The starting design is an antibody Fv modelled against the bacterial large ribosomal subunit protein uL22, resting mostly on the target's β-strands. All structures and outcomes here come from prediction, and none has been measured in an assay.

Target sequence: MDYKALHRFADVGPRKIRLFADLVRGKNVDEALQLLRFYPNRSAKLLLAVIQSAYGNADDRECPDPDALIVSECRVDGAPTFKRIQPRARGTAFQIKRRMSHIHVTLSDPLEETVEAPVTEAPAATAPAPTA

Starting design: VH: EVQLQQPGPVLVKPGASVRMSCKASGYTFTDYFMNWVKQSHGKSLEWIGIIHPKTLLFKYNQKFKGKATLTVDTSSSTAYMELNSLTSEDSAVYYCTRSTSGVNSPFTLDYWGQGTSVTVSS VL: DVVLTQTPLSLPVNIGDQASISCKSTKSLLDSFGNNYLDWYLQKPGQSPQLLIYLASKRYSGVPDRFSGSGSGTDFTLKISRVEAEDLGVYYCFQNYDTFTFGSGTKLEIK

Predicted starting complex, target first:
């Protein structure tokens, strides 16, 4: 039902990649991928790779219609800051601060129209499932 | 197969510096982070820091800032750690260990070198 | 800083016994995606540490199924269903949720 992928310690700041996460959240997976391919920047490419991985996981688990999946969750958490060495021609390299991210993607079936309902129950002969 | 080769034991004097190597083979060196870990005799493991050979991303444990310096040489698939201003408290076994990166990577320490024993003698 | 506390520090066992090791974290290691970033390592005498369990409960490739990990949030357990001689050594938990740290270690030893 849900198909997930994660990229920990991605070398992209949370602010930049959240813009693309917001752009694709709630969209059909094919639409999201096409949208991200349009942008040639690193943030879009990284998010695209995570969505592609979730799609591949859906395919591996024999999702009946992977092309109908919706980006139901697309979250970007801040990760601990790293630094990067910028080498120079001879002499002292210097350091730049790199904000890192954890990127979370869930693809879900579009068939769930309303809330979670019902099939909750422990057996037992209880009353019919109430609505919502 | 994946191997991380570290040099044998070294004996150094207080106040000196030591630079130890970690030569990687059996995998694409530039695809994985390299970590360094200290194990003092009778003490637990301490993470020193991490560096990525291609992107040059790095991070140090605060306890080791100013003490340890991590570098890499991609042409020889070798990571290095230098410890400066050695004291007897730096006597330990030092491991290099790689961690995975990228999508669906658990970011765990999957292969370890055999360790380099450093003894700082007065 | 995240501190990992292991109990017991020393666990004497006979071959064939079940063993159970606890690791408690001062901070939750559970992320918003449902993953627990807690690994288990074994250091056999005279050897480097080796990975056993990652993401709290997943066995690394080649690790026997007598090893199992469980727990969530702040409380984690490693179990060995039938201890063998090759399982003796020091077990460490490790977190890579924040500021990568190792637990204090649990020595699994005969008797």
């Amino acid at each position: 039902m849900d198909y997930k992928a994660l990229h920990r310690f991605a070398d992209v700041g949370p602010r930049k990649i959240r813009l693309f996460a917001d752009l694709v959240r709630g969209k059909n997976v094919d639409e999201a991928l096409q949208l991200l391919r349009f942008y040639p920047n690193r943030s879009a490419k990284l998010l695209l790779a995570v969505i592609q991985s979730a799609y591949g996981n859906a395919d591996d688990r024999e999702c009946p219609d992977p092309d109908a999946l919706i980006v139901s969750e697309c979250r970007v958490d801040g990760a601990p800051t790293f630094k990067r060495i910028q080498p120079r021609a001879r002499g002292t390299a210097f350091q730049i601060k790199r904000r890192m991210s954890h990127i979370h993607v869930t693809l879900s079936d579009p068939l769930e129209e309303t809330v979670e309902a019902p099939v909750t129950e422990a057996p037992a002969a209880t009353a019919p499932a109430p609505t919502a | 197969e994946v191997q991380l080769q570290q040099p044998g034991p070294v004996l150094v004097k207080p106040g000196a510096s030591v630079r130890m190597s970690c030569k990687a083979s059996g995998y694409t060196f530039t695809d994985y982070f390299m970590n360094w870990v200290k194990q003092s005799h009778g003490k637990s493991l301490e993470w020193i820091g991490i560096i990525h050979p291609k992107t040059l991303l790095f991070k140090y444990n605060q306890k080791f800032k100013g003490k340890a310096t991590l570098t890499v040489d991609t042409s020889s698939s070798t990571a290095y750690m230098e410890l400066n201003s050695l004291t007897s408290e730096d006597s330990a076994v030092y491991y290099c260990t790689r961690s995975t990166s990228g999508v669906n990577s658990p970011f765990t320490l999957d292969y370890w070198g055999q360790g380099t024993s450093v003894t700082v003698s007065s | 800083d995240v501190v990992l506390t292991q109990t017991p520090l020393s666990l004497p066992v006979n071959i064939g016994d079940q063993a159970s090791i606890s690791c408690k974290s001062t901070k939750s290691l559970l992320d918003s995606f449902g993953n627990n970033y807690l690994d288990w390592y074994l250091q056999k005498p005279g050897q480097s540490p080796q990975l056993l369990i990652y993401l709290a409960s997943k066995r690394y490739s080649g690790v026997p199924d007598r090893f199992s990990g469980s727990g969530s949030g702040t409380d984690f357990t490693l179990k060995i269903s039938r201890v063998e001689a090759e399982d003796l050594g020091v077990y460490y938990c490790f977190q890579n949720y924040d500021t990568f740290t190792f637990g204090s270690g649990t020595k699994l030893e005969i008797k």

H: and L: mark the binder's heavy and light chains, each numbered sequentially, and residues without a prefix belong to the target. CDR-H2 lies along the stretch from Thr81 to Ile85, with H:Phe58 bonded backbone to backbone with Lys83. CDR-H3 reaches Leu6, His7 and Phe9, as well as the helix carrying Val50 and Ser53. The light chain touches Arg8, Phe9, Asp77 and His104.

If H:Phe33→Lys + H:Leu57→Met + L:Ser32→Thr were made, would binding suffer? H:Phe33 packs on Phe82, H:Leu57 sits among Asp11, Phe82, Arg98 and Met100, and L:Ser32 hydrogen-bonds to Asp77.

Result: Yes, predicted binding suffers badly, and no reliable pose emerges. Trading an aromatic partner of Phe82 for a charge may be costly, but the replacements cannot be judged separately.

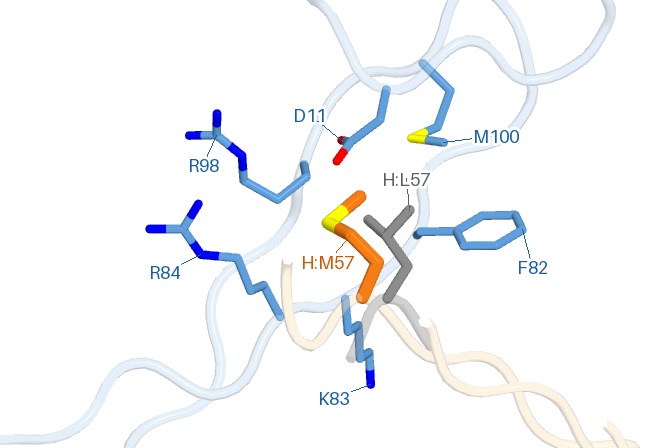
H:Leu57→Met near Asp11, Phe82, Arg98 and Met100, with the old side chain gray, the new one orange and target residues blue. In every panel, a dashed line is a polar contact in that particular model; some don't hold up in repeat predictions, and the text doesn't count them.

Does H:Thr100→Ser gain or lose affinity? This CDR-H3 threonine has no steady contact with the target.

Result: Neither; predicted affinity is about the same. Serine makes no lasting contact either, so the missing methyl group seems to matter little. L:Phe33 picks up packing on Glu73, but the starting design stays.

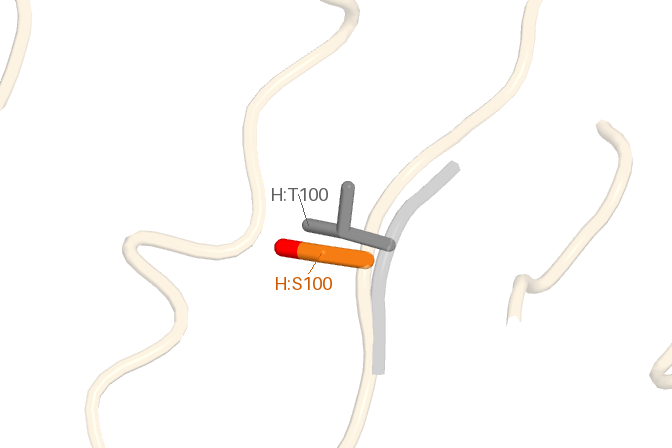
H:Thr100→Ser, with no target residue near enough to draw.

Where does H:Leu57→Tyr + L:Asn96→Ser + L:Phe100→Ile land relative to the best design so far? H:Leu57 touches Phe82 and its neighbours, while in CDR-L3, L:Asn96 hydrogen-bonds to Arg8 and L:Phe100 packs on Phe9.

Result: Far below it in predicted binding, with no convincing placement on the target. Several contact sites change at once, so this variant alone singles out none.

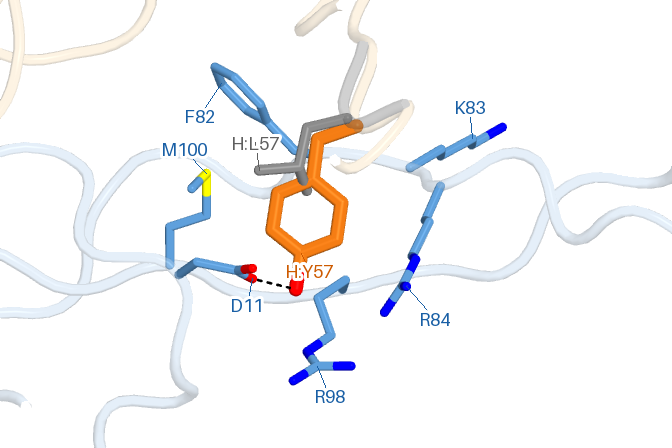
H:Leu57→Tyr beside Asp11, Phe82, Arg98 and Met100.

Would H:Lys59→Val tighten or loosen the grip? This CDR-H2 lysine hydrogen-bonds to the backbone of Thr81 and packs on Phe82.

Result: Loosen it greatly, the model predicts, leaving the pose uncertain. Lysine can lay its long carbon chain against a ring and still offer an amine to a backbone carbonyl. Valine probably lacks both the reach and the polar tip needed here.

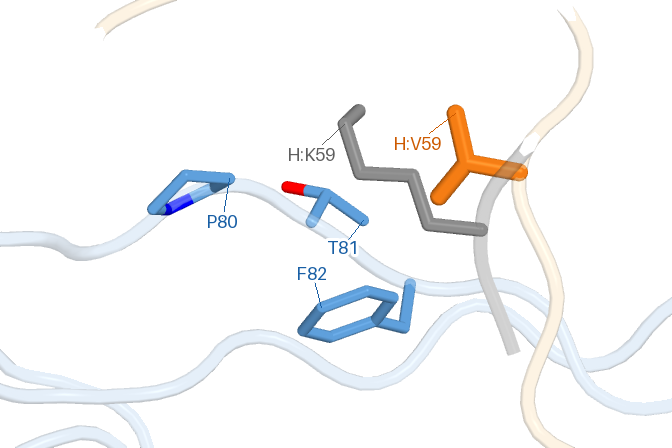
H:Lys59→Val next to Pro80, Thr81 and Phe82.

Would L:Phe100→Trp help or hurt the interaction? The phenylalanine packs against the target's Phe9.

Result: Hurt, and severely, according to the prediction, which settles on no dependable pose. Tryptophan keeps the aromatic character, so the likely problem is fitting its larger ring where the heavy and light chains meet.

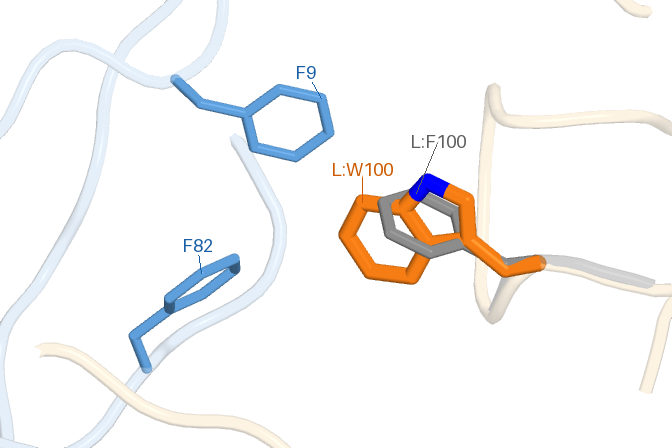
L:Phe100→Trp overlaid on the earlier pose, with Phe9 and Phe82.

Does H:Leu56→Trp + H:Leu57→Tyr + H:Val103→Asn favour binding or disfavour it? H:Leu56 shares a backbone hydrogen bond with Ile85, H:Leu57 packs in the patch around Phe82, and H:Val103 touches His7, Val50 and Ser53.

Result: It strongly disfavours predicted binding, and no trustworthy complex forms. Added bulk in CDR-H2 and a polar amide facing Val50 are both plausible causes.

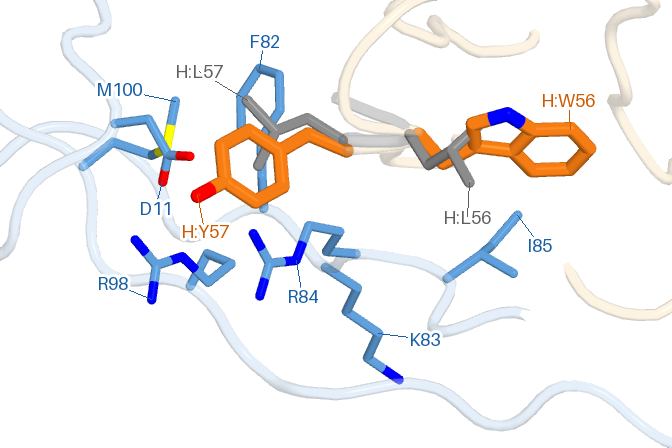
H:Leu56→Trp and H:Leu57→Tyr overlaid on the earlier pose, near Phe82, Arg84, Ile85 and Arg98.

Would binding suffer with H:Pro106→Ile + L:Tyr37→Ser + L:Tyr97→Leu? H:Pro106 grazes Arg8, L:Tyr37 packs on it, and L:Tyr97 brushes both Arg8 and Pro80.

Result: Yes, predicted binding falls steeply, with no clear pose. Aromatic rings suit arginine's flat, charged end, and proline stiffens a loop. Losing these together may dismantle the setting for Arg8.

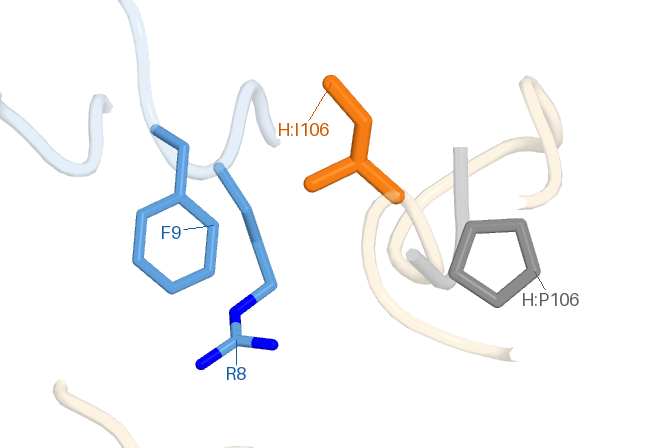
H:Pro106→Ile overlaid on the earlier pose, beside Arg8 and Phe9.

Does L:Ser32→Lys + L:Phe33→Trp + L:Phe100→Thr gain or lose affinity? The original residues meet Asp77, His104 and Phe9, respectively.

Result: It loses a great deal of predicted affinity and cannot be placed reliably. Lysine might seem a good match for Asp77, but Arg75 is also nearby. Crowding in CDR-L1 or loss of the ring against Phe9 could equally be responsible.

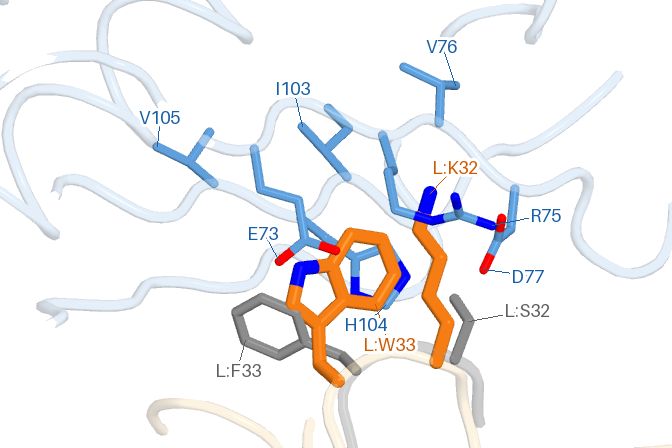
L:Ser32→Lys and L:Phe33→Trp overlaid on the earlier pose, near Arg75, Asp77 and His104.

Where does H:Leu57→Tyr land on its own? The leucine nestles among Asp11, Phe82, Arg98 and Met100.

Result: Far below the best design so far in predicted binding, again without a settled pose. The site probably cannot accommodate a long, rigid ring. This replacement could account for both earlier variants that contained it, so they say little about their other changes.

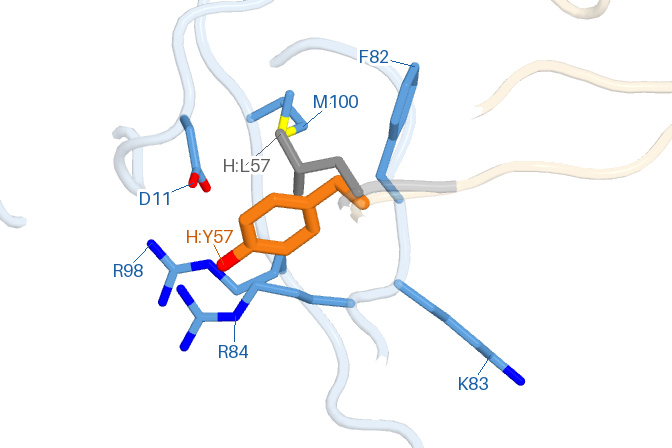
H:Leu57→Tyr overlaid on the earlier pose, among Asp11, Phe82, Arg98 and Met100.

Would H:Leu56→Gly + H:Ser101→Glu + L:Tyr54→Met tighten or loosen the grip? H:Leu56 bonds to Ile85 through its backbone, while H:Ser101 in CDR-H3 and the framework residue L:Tyr54 have no steady target contact.

Result: Tighten it, by prediction, and all three replacements are carried forward in the new best design so far. H:Gly56 only skims Lys83, Arg84 and Ile85, the other two positions still make no lasting contact, and L:Asn96 loses one of its hydrogen bonds to Arg8. These contacts do not explain the gain. Loop flexibility or extra negative charge near a basic target might contribute.

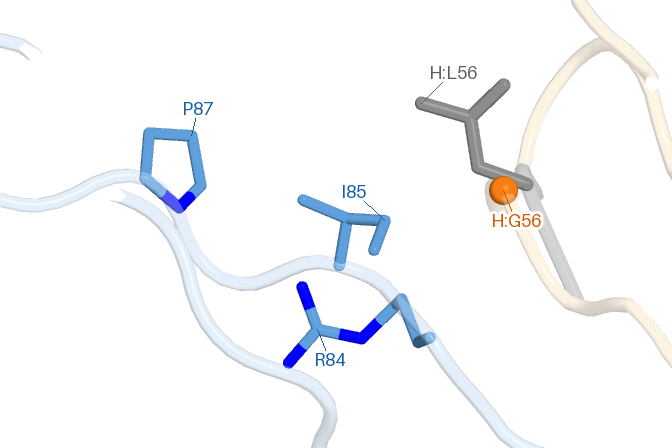
H:Leu56→Gly near Arg84, Ile85 and Pro87.

Would H:Phe107→Trp help or hurt the interaction? This CDR-H3 phenylalanine packs on Phe9.

Result: Help, the model predicts, and it joins the best design so far. Tryptophan packs on Arg8 as well as Phe9, suggesting that its broader ring can span both. Elsewhere, L:Ser32 gains a hydrogen bond to Arg75, L:Phe33 trades packing on Arg75 for Lys4 and Leu6, and H:Val103 loses a contact with Ala49.

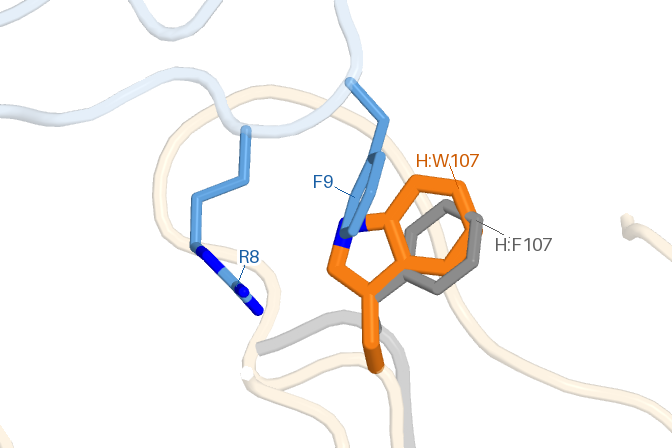
H:Phe107→Trp beside Arg8 and Phe9.

Does H:Leu57→Arg favour binding or disfavour it? The leucine still contacts Asp11, Phe82, Arg98 and Met100.

Result: It sharply disfavours predicted binding, and no credible pose remains. Arginine could in principle pair with Asp11, but it brings a long, positive side chain close to Arg98. Taken with the tyrosine result, this suggests a site suited to something compact and nonpolar.

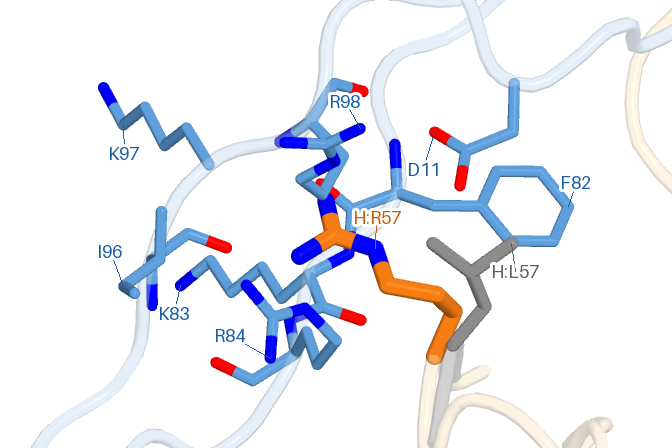
H:Leu57→Arg overlaid on the earlier pose, near Asp11, Phe82, Arg84 and Arg98.

If H:Val103→Thr + H:Asn104→Asp + H:Trp107→Phe were made, would binding suffer? H:Val103 packs on His7 and Val50, and H:Trp107 on Arg8 and Phe9. H:Asn104 rests on Ala5 and hydrogen-bonds to Ser53 and the Leu6 backbone.

Result: Yes, predicted binding weakens, and the variant is set aside. H:Thr103 touches Ala49, Val50 and Ser53. H:Asp104 keeps the backbone pairing with Leu6 and bonds to Asn57, but loses asparagine's other hydrogen bonds, perhaps because its side chain cannot donate one. H:Phe107 reaches only Phe9, and L:Tyr97 loses its backbone bond to Arg8. Undoing the helpful tryptophan may explain much of the drop.

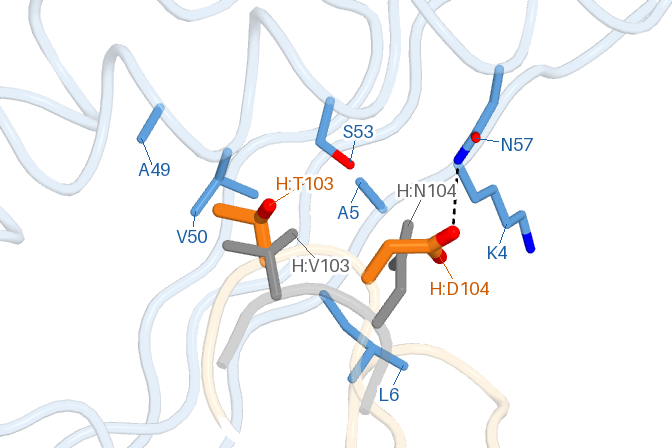
H:Val103→Thr and H:Asn104→Asp near Leu6, Val50, Ser53 and Asn57.

Does L:Tyr97→Trp gain or lose affinity? In the best design so far, this tyrosine hydrogen-bonds to Arg8 through its backbone.

Result: Neither; predicted affinity is roughly conserved. Tryptophan only brushes Arg8 and Phe9, so the larger ring appears tolerated without adding much. Tyrosine stays.

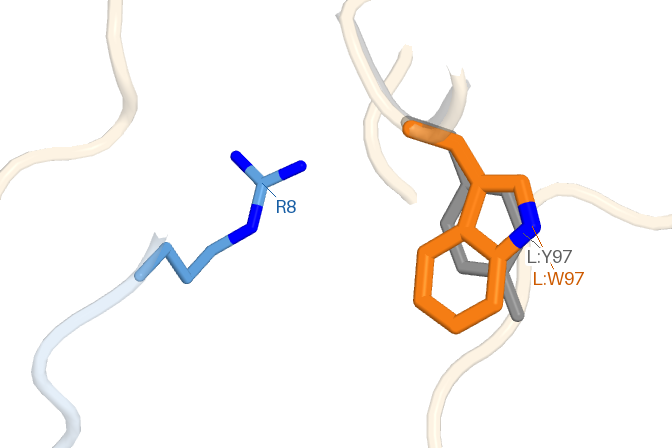
L:Tyr97→Trp next to Arg8.

Where does H:Phe58→Val + L:Phe33→Ile + L:Asp98→Gly land? H:Phe58 pairs with the Lys83 backbone and packs on Lys83, Arg84, Ile85 and Gln95. L:Phe33 covers Lys4, Leu6, His104 and Val105, while L:Asp98 grazes Pro80.

Result: Far below the best design so far in predicted binding, and in a different pose. H:Val58 just reaches the target's Tyr39, L:Gly98 skims its Phe38, and L:Ile33 has no steady contact. Removing two broadly packed rings probably unseats the binder, though neither is tested alone.

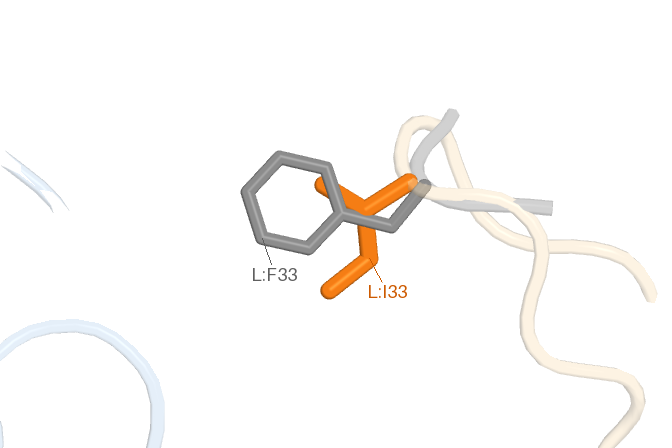
L:Phe33→Ile, with the earlier binder overlaid on the variant's pose and no target residue near enough to draw.

The best design overall carries H:Leu56→Gly + H:Ser101→Glu + H:Phe107→Trp + L:Tyr54→Met. It is predicted to bind far better than the start, with moderate confidence in the modelled interface.

Final design: VH: EVQLQQPGPVLVKPGASVRMSCKASGYTFTDYFMNWVKQSHGKSLEWIGIIHPKTGLFKYNQKFKGKATLTVDTSSSTAYMELNSLTSEDSAVYYCTRSTEGVNSPWTLDYWGQGTSVTVSS VL: DVVLTQTPLSLPVNIGDQASISCKSTKSLLDSFGNNYLDWYLQKPGQSPQLLIMLASKRYSGVPDRFSGSGSGTDFTLKISRVEAEDLGVYYCFQNYDTFTFGSGTKLEIK

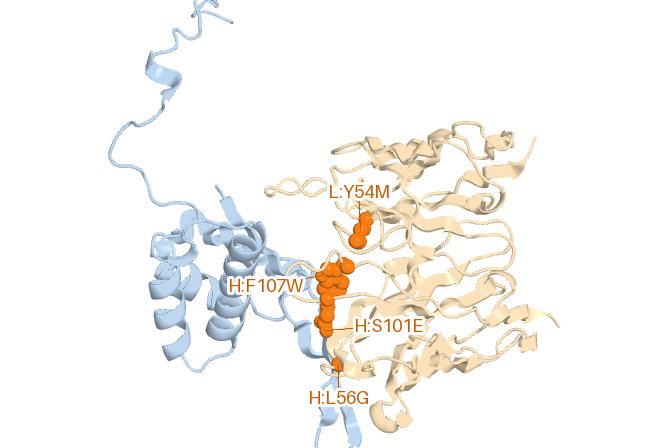
The final complex, with the target pale blue, the binder pale orange and the changed side chains as orange spheres.

For this target, the predictions favour a binder that holds two patches. Around Phe82, they favour compact, nonpolar H:Leu57 and long H:Lys59 with its hydrogen-bonding tip. H:Phe33, H:Ile50 and H:Phe58 complete that packing, though their individual worth is untested.

Along the strand from Lys4 to Phe9, the clearest preference is for a broad aromatic ring, H:Trp107, across Arg8 and Phe9. The modelled interface also keeps nonpolar H:Val103 against Val50, the H:Asn104 amide by Leu6 and Ser53, and the rings of L:Phe33 and L:Tyr37. Small, polar L:Ser32 bonds to Arg75, and the backbones of L:Asn96 and L:Tyr97 hold Arg8.

The predictions argue against tyrosine or arginine in place of H:Leu57, valine in place of H:Lys59, tryptophan in place of L:Phe100, and stripping several aromatic contacts at once. They favour extra bulk only where it finds more target surface to rest on.